Recognition of a GIY-YIG domain-containing protein by a minibinder

The target was a GIY-YIG domain-containing protein, or possibly one domain of it: MSEQTSIWFLYVIRTAKQSLYTGITTDVQRRLRQHQNNKGAKHLKGHQDLKVVYQVKVGGRSLALKLEYRIKHLSKKDKEALIIQSPDLNNLLKLLDK

The starting design was a 92-residue minibinder: QLEPYKGMSPLAIISLLPVSNIVYYVNYFIAKGEVDAPDVLTLLFDIYFEKKAKGSPEAKELLENIDILYEKYEKGELGEEVFEIYKKEMSQ

Predicted starting complex, target first:
């Protein structure tokens, strides 16, 4: 009955410069390895210090894209607070439901 | 330049592109390392199934573009779940 679709995750990576990168992916560890290996993204050389500081299973594509946009545009202060709270999907939705 | 999409992530941009532009911009983003192929193909299959379910004539063109991209990145750049989706769809 249901279609086979991949499950999307939202993640936040802290870089070596202590900045935060927000993204979505179907496989967080694969995407982290891509960031670390500098495949095609030469400004990211030497990123073996990258750390996933938050991730949450979202599920569907449309919701994952909406959440990525909302979180990407939070201030760094608000992203740091989000990381500390480390909400599951339901609590993340309540936090952003303004 | 992708001026109309300022502030959007590459995957969000791809989700909004006209079907005719998809192959070009997907190659652009992969070459820059801003996405990986399994995520892009998964996104495109999600969109394809939506269009197919609605009977959109764009579904056929989109699947043809997915086939082009899949052939370009067949060498292990795809996640296993996307690979199975592709094989199932193309086996009809």
């Amino acid at each position: 009955m249901s279609e086979q679709t991949s499950i999307w995750f939202l993640y936040v990576i802290r870089t070596a410069k202590q900045s935060l990168y927000t993204g979505i992916t179907t496989d967080v560890q694969r995407r982290l390895r891509q960031h670390q290996n500098n495949k095609g993204a030469k400004h990211l050389k030497g990123h073996q210090d990258l750390k996933v500081v938050y991730q949450v299973k979202v599920g569907g594509r449309s919701l994952a894209l909406k959440l990525e946009y909302r979180i990407k545009h939070l201030s760094k202060k608000d992203k740091e607070a989000l990381i500390i709270q480390s909400p599951d999907l339901n609590n993340l939705l309540k936090l952003l439901d303004k | 330049q992708l001026e109309p999409y300022k502030g959007m992530s590459p995957l969000a941009i791809i989700s909004l592109l006209p079907v005719s532009n998809i192959v070009y911009y997907v190659n652009y983003f992969i070459a820059k390392g801003e996405v990986d192929a399994p995520d892009v193909l998964t996104l495109l299959f999600d969109i394809y199934f939506e269009k197919k379910a609605k009977g959109s004539p764009e579904a056929k063109e989109l699947l043809e573009n997915i086939d082009i991209l899949y052939e370009k990145y067949e060498k292990g750049e795809l996640g296993e779940e996307v690979f199975e989706i592709y094989k199932k769809e193309m086996s009809q």

The target's site combined a patch of strand residues (W8, I24, T25 and T26) with charged helical residues, including R30, R31, R61 and E68. The binder met it mainly with helix 3 and the preceding loop. All structures and binding effects described here, however plausible, were computed rather than measured.

The first substitution was F49L, and the predicted complex weakened greatly. Binder F49, in helix 3, had no stable contact with the target, yet the leucine variant could not be docked reliably. The aromatic ring may have supported the binder's own fold.

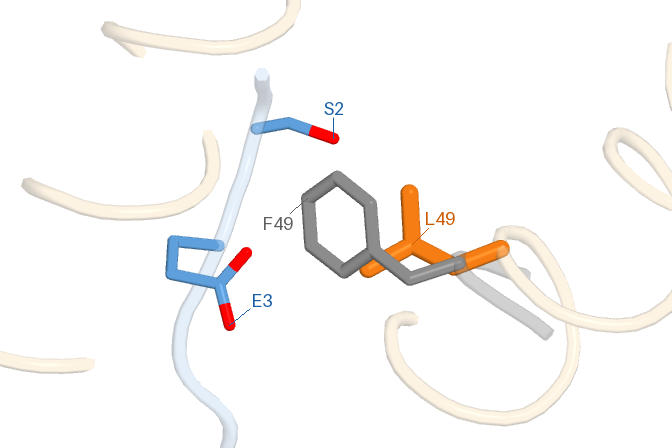
F49L near target S2 and E3, with the old side chain in gray, the new one in orange and target residues in blue. In every panel, a dashed line is a polar contact in that particular model; the discussion ignores those that don't recur across predictions.

The consequence of L43F/E61K was a large predicted loss in complex formation. Binder L43, in helix 3, had rested against target W8 and R61, while binder E61, in helix 4, made no lasting contact. No dependable binding mode emerged. Phenylalanine may have crowded the interface, but its effect could not be separated from the charge reversal.

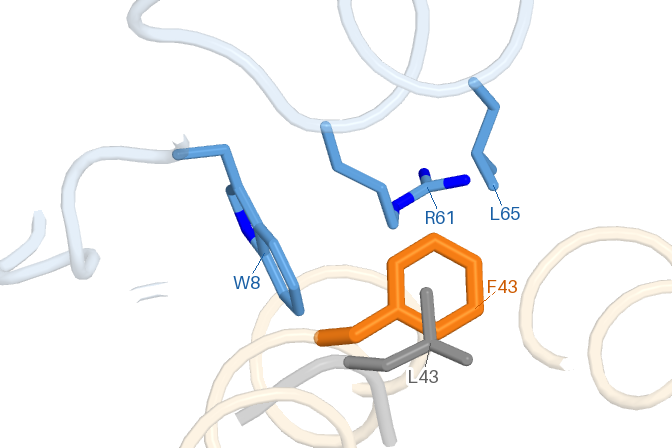
L43F laid onto the earlier design's pose, with target W8, R61 and L65.

In the D36K variant, modelled recognition of the target was far poorer. This aspartate, in the loop before helix 3, had formed a salt bridge with target R30 and lain against Q34. Lysine presumably turned attraction into repulsion, and the binder's placement became uncertain.

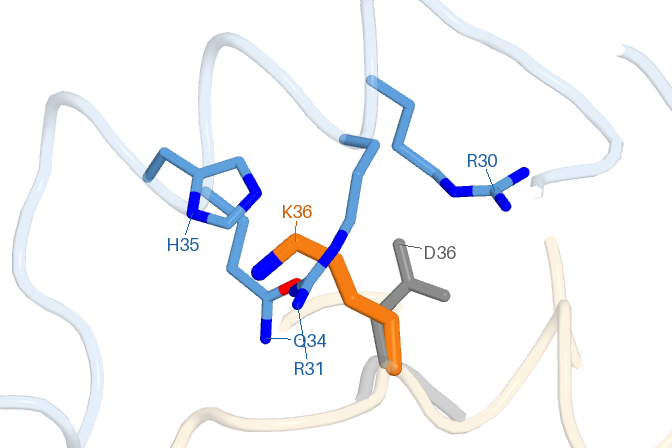
D36K laid onto the earlier design's pose, with target R30, R31, Q34 and H35.

Variant K32Y/D39F led to a large loss of predicted affinity. Binder K32, in helix 2, had only grazed target G40 and A41. Binder D39, in helix 3, had packed against target W8 and T25, hydrogen-bonded to T25 and T26, and paired with R30. Phenylalanine could supply none of that polar bonding, a likely reason why no clear pose remained, although K32Y may have contributed.

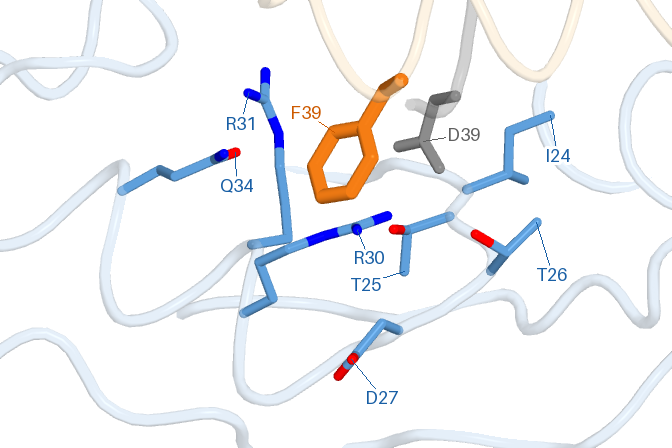
D39F among target residues including T25, T26 and R30.

A12I amounted to a severe predicted setback. Binder A12, in helix 1, had lightly touched target L65, and the variant found no convincing fit. There may have been too little room for a larger, branched side chain.

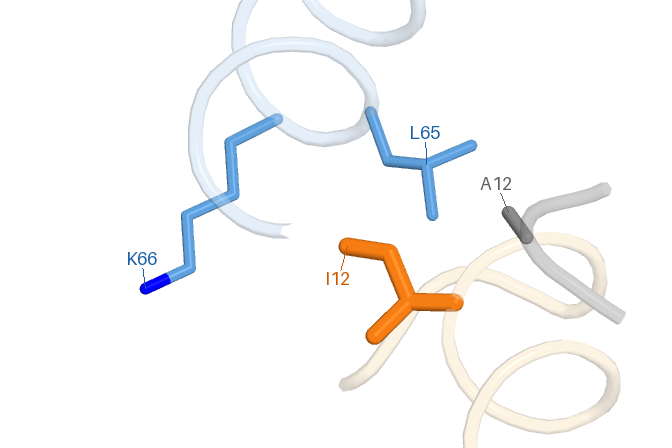
A12I with target L65 and K66.

Given V35T/D39A, predicted binding dropped steeply. Binder V35, in the loop, had only skimmed target R31 and Q34, whereas D39A removed the carboxylate that engaged target T25, T26 and R30. That loss seemed the likelier reason why the complex became poorly defined, but neither substitution was tested alone.

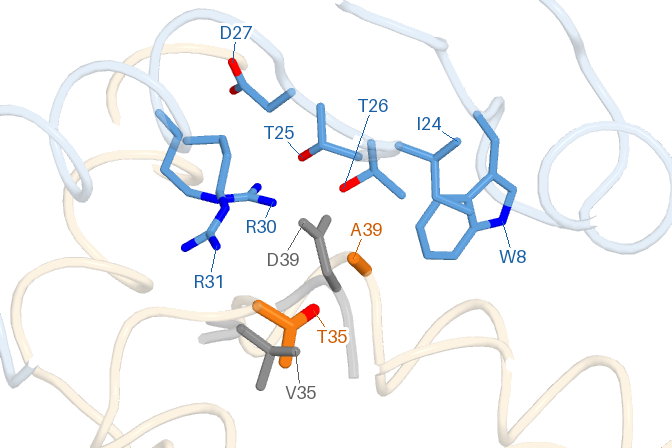
V35T/D39A laid onto the earlier design's pose, with target residues including W8, T25, T26, R30 and R31.

Owing to K32E, the modelled complex strengthened. The glutamate kept the faint contact of helix 2 with target G40 and A41 and also brushed K42 and K45. A negative charge probably suited these lysines better than another positive one. This variant became the best design so far, and K32E was carried forward.

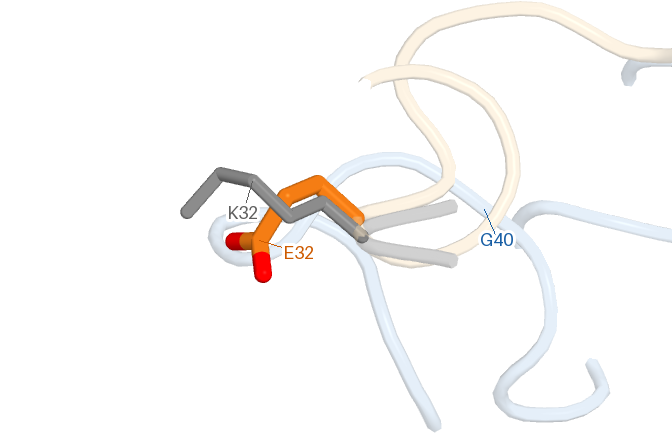
K32E with target G40.

I85Y brought a large predicted loss in complex formation relative to the K32E design. Binder I85, in helix 5, had just reached target Q4, while tyrosine held no steady contact. The pose shifted, and binder D46 lost its packing against target R61, suggesting that the bulkier ring disturbed the interface indirectly.

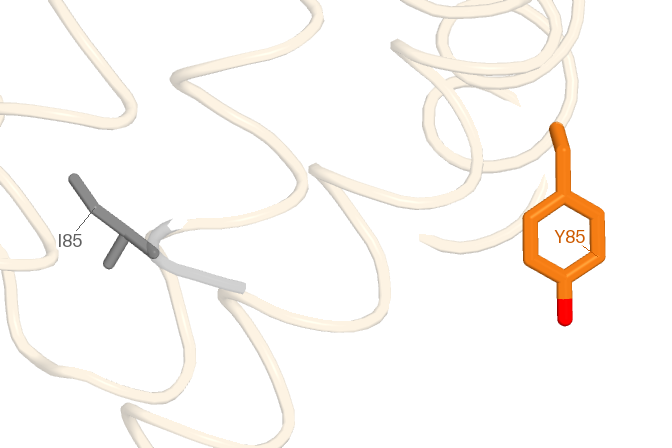
I85Y, with the old binder laid onto the new pose and no target residue close enough to draw.

In the D36Y variant, predicted recognition was much poorer. In the best design so far, binder D36 paired with target R30, packed against R31 and Q34, and hydrogen-bonded to Q34. Tyrosine lay against the same residues without the polar bonds. The salt bridge from binder D39 to target R30 also disappeared, as did the packing of binder D46 on target R61. Packing apparently could not replace the carboxylate.

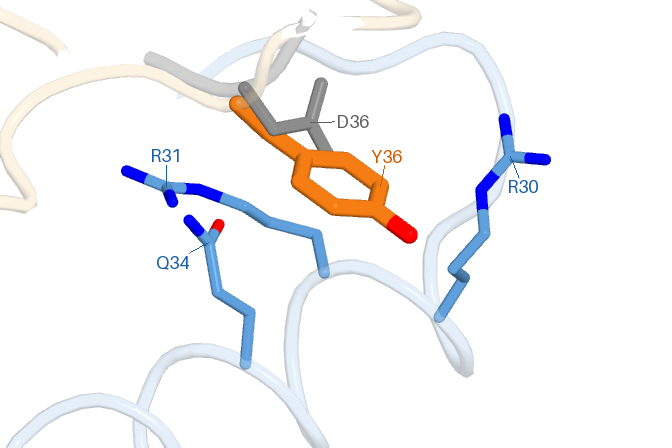
D36Y with target R30, R31 and Q34.

Variant G33H showed a loss of predicted affinity. The backbone of this loop glycine had hydrogen-bonded to target R31 and to the backbone of A41. Histidine kept the A41 bond and leaned on target K39 and G40, and binder D46 gained a hydrogen bond to target S6. The R31 bond was lost, however, perhaps because it needed a backbone shape more accessible to glycine.

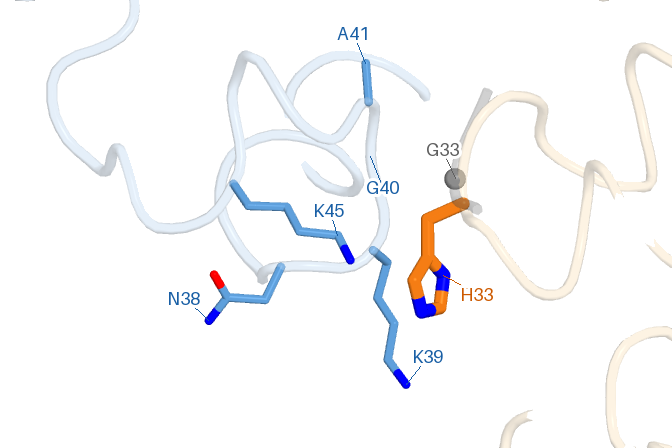
G33H with target N38, K39, G40, A41 and K45.

S9A was a predicted setback. This loop serine had hydrogen-bonded to target E68, whereas alanine could only rest against it. Binder D46 again gained a bond to target S6, which seemingly did not make up for the missing hydroxyl.

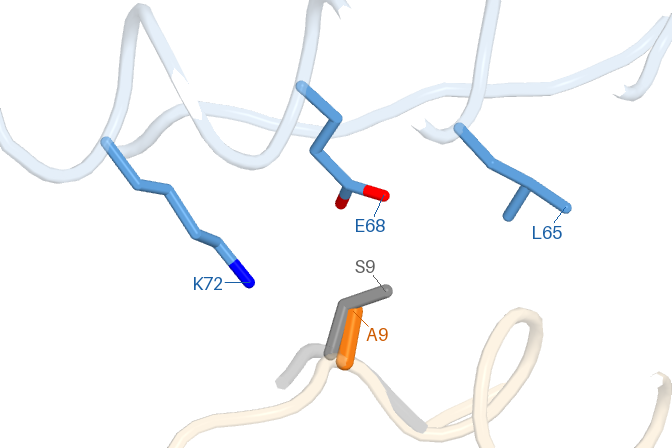
S9A with target L65, E68 and K72.

With F83D, computed binding fell sharply. Neither side chain at this helix 5 position made steady contact with the target, so the contacts did not explain the result.

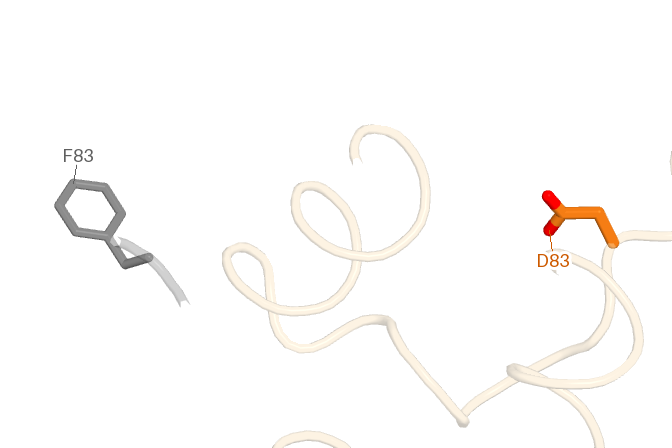
F83D, with the old binder laid onto the new pose and no target residue close enough to draw.

Owing to T42V/E89R, the predicted complex grew stronger. In helix 3, valine packed against target W8 and T26 as threonine had, with a methyl in place of the hydroxyl, which may have suited the tryptophan. In helix 5, arginine grazed target Q4, where glutamate had made no lasting contact. Elsewhere, binder E77 gained a salt bridge to target K39, binder L78 settled against target R30, and binder D46 exchanged packing on target R61 for a hydrogen bond to S6. Neither substitution could be credited alone, and both joined K32E in the best design so far.

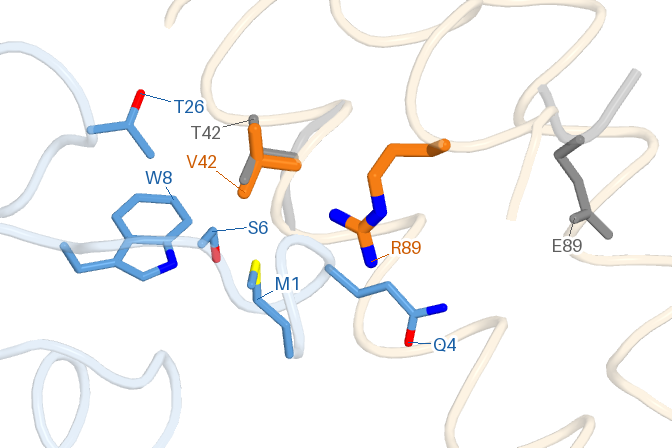
T42V/E89R with target M1, Q4, S6, W8 and T26.

E74K/F83D made little difference to predicted complex formation and was not retained. These positions, in helices 4 and 5, had no steady target contact before or after. Binder E32 lost the salt bridge it had by then formed with target K42, and binder D46 lost its bond to target S6. The contacts did not show why F83D was now tolerated; either E74K or the T42V/E89R background might have offset it.

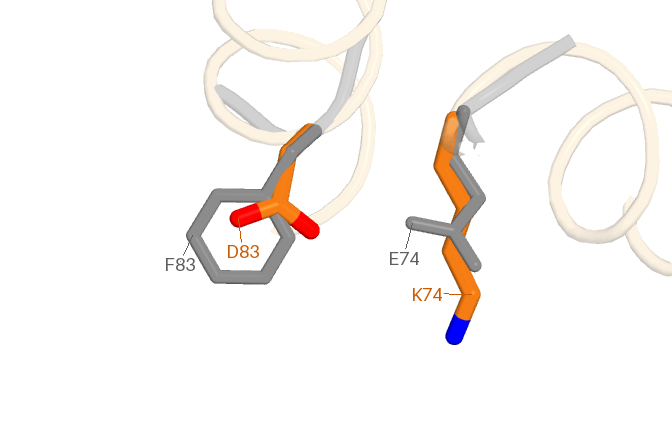
E74K/F83D, with no target residue close enough to draw.

In the D36S/D39E variant, modelled recognition was far poorer. Both binder aspartates had paired with target R30, and without them no reliable pose was found. Serine removed a charge, while glutamate kept one on a longer arm that may have fitted target T25 and T26 badly. Either could have been responsible.

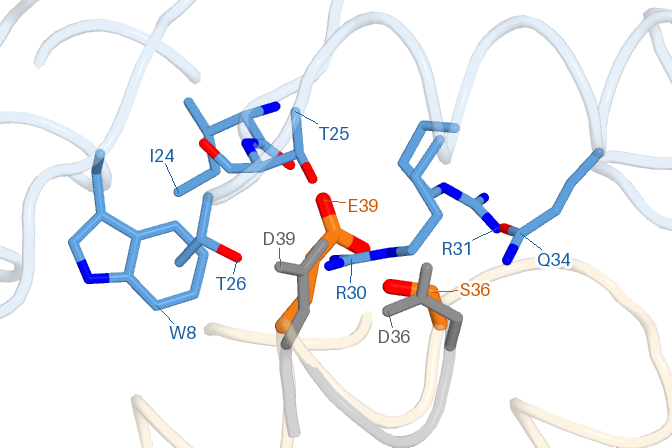
D36S/D39E laid onto the earlier design's pose, with target residues including T25, T26, R30 and Q34.

Given E3S, predicted binding dropped. Neither residue in this loop near the binder's N terminus held a contact with the target. Binder D36 lost its packing against target R31, but the link to the substitution was unclear.

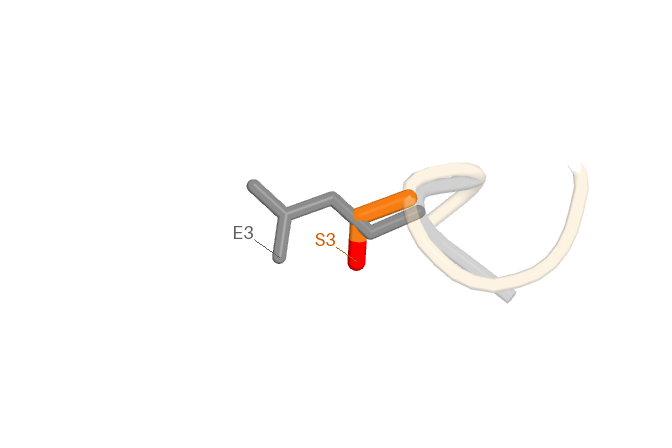
E3S, with no target residue close enough to draw.

The best design overall was K32E/T42V/E89R, which had a confidently modelled interface and was predicted to bind far better than the starting design: QLEPYKGMSPLAIISLLPVSNIVYYVNYFIAEGEVDAPDVLVLLFDIYFEKKAKGSPEAKELLENIDILYEKYEKGELGEEVFEIYKKRMSQ

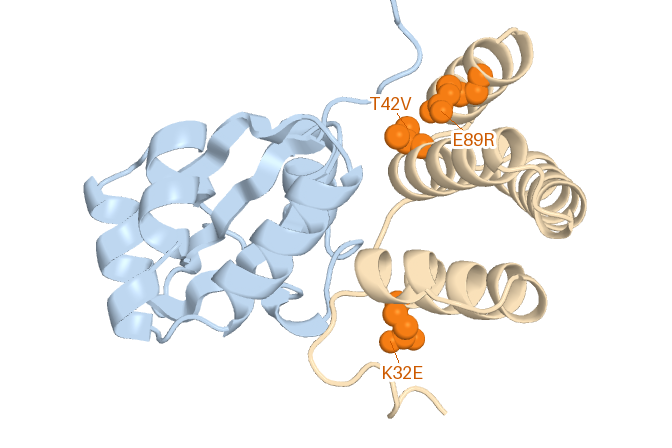
The whole final complex, with the target in pale blue, the binder in pale orange and the K32E/T42V/E89R side chains as orange spheres.

The predictions favored a binder that met this target's basic residues with acidic ones. Aspartates at binder positions 36 and 39 engaged target R30 and hydrogen-bonded to Q34, T25 and T26. Around them, binder E32, E50, E77 and E81 paired with target K42, R61, K39 and R30, respectively, although E81 also lay near the like charge of target D27. Aliphatic side chains supplied packing, with binder L11, V42 and L43 on target W8, and binder L43 and I47 on target R61. Serine was preferred to alanine at binder position 9, facing target E68, and glycine to histidine at position 33, whose backbone bonded to target R31 and A41.

The predictions disfavored every variant that replaced binder D36 or D39, as well as added bulk at positions 12 and 85. They also counselled care with binder E3, F49 and, depending on context, F83, where substitutions were costly despite the absence of steady contact with the target.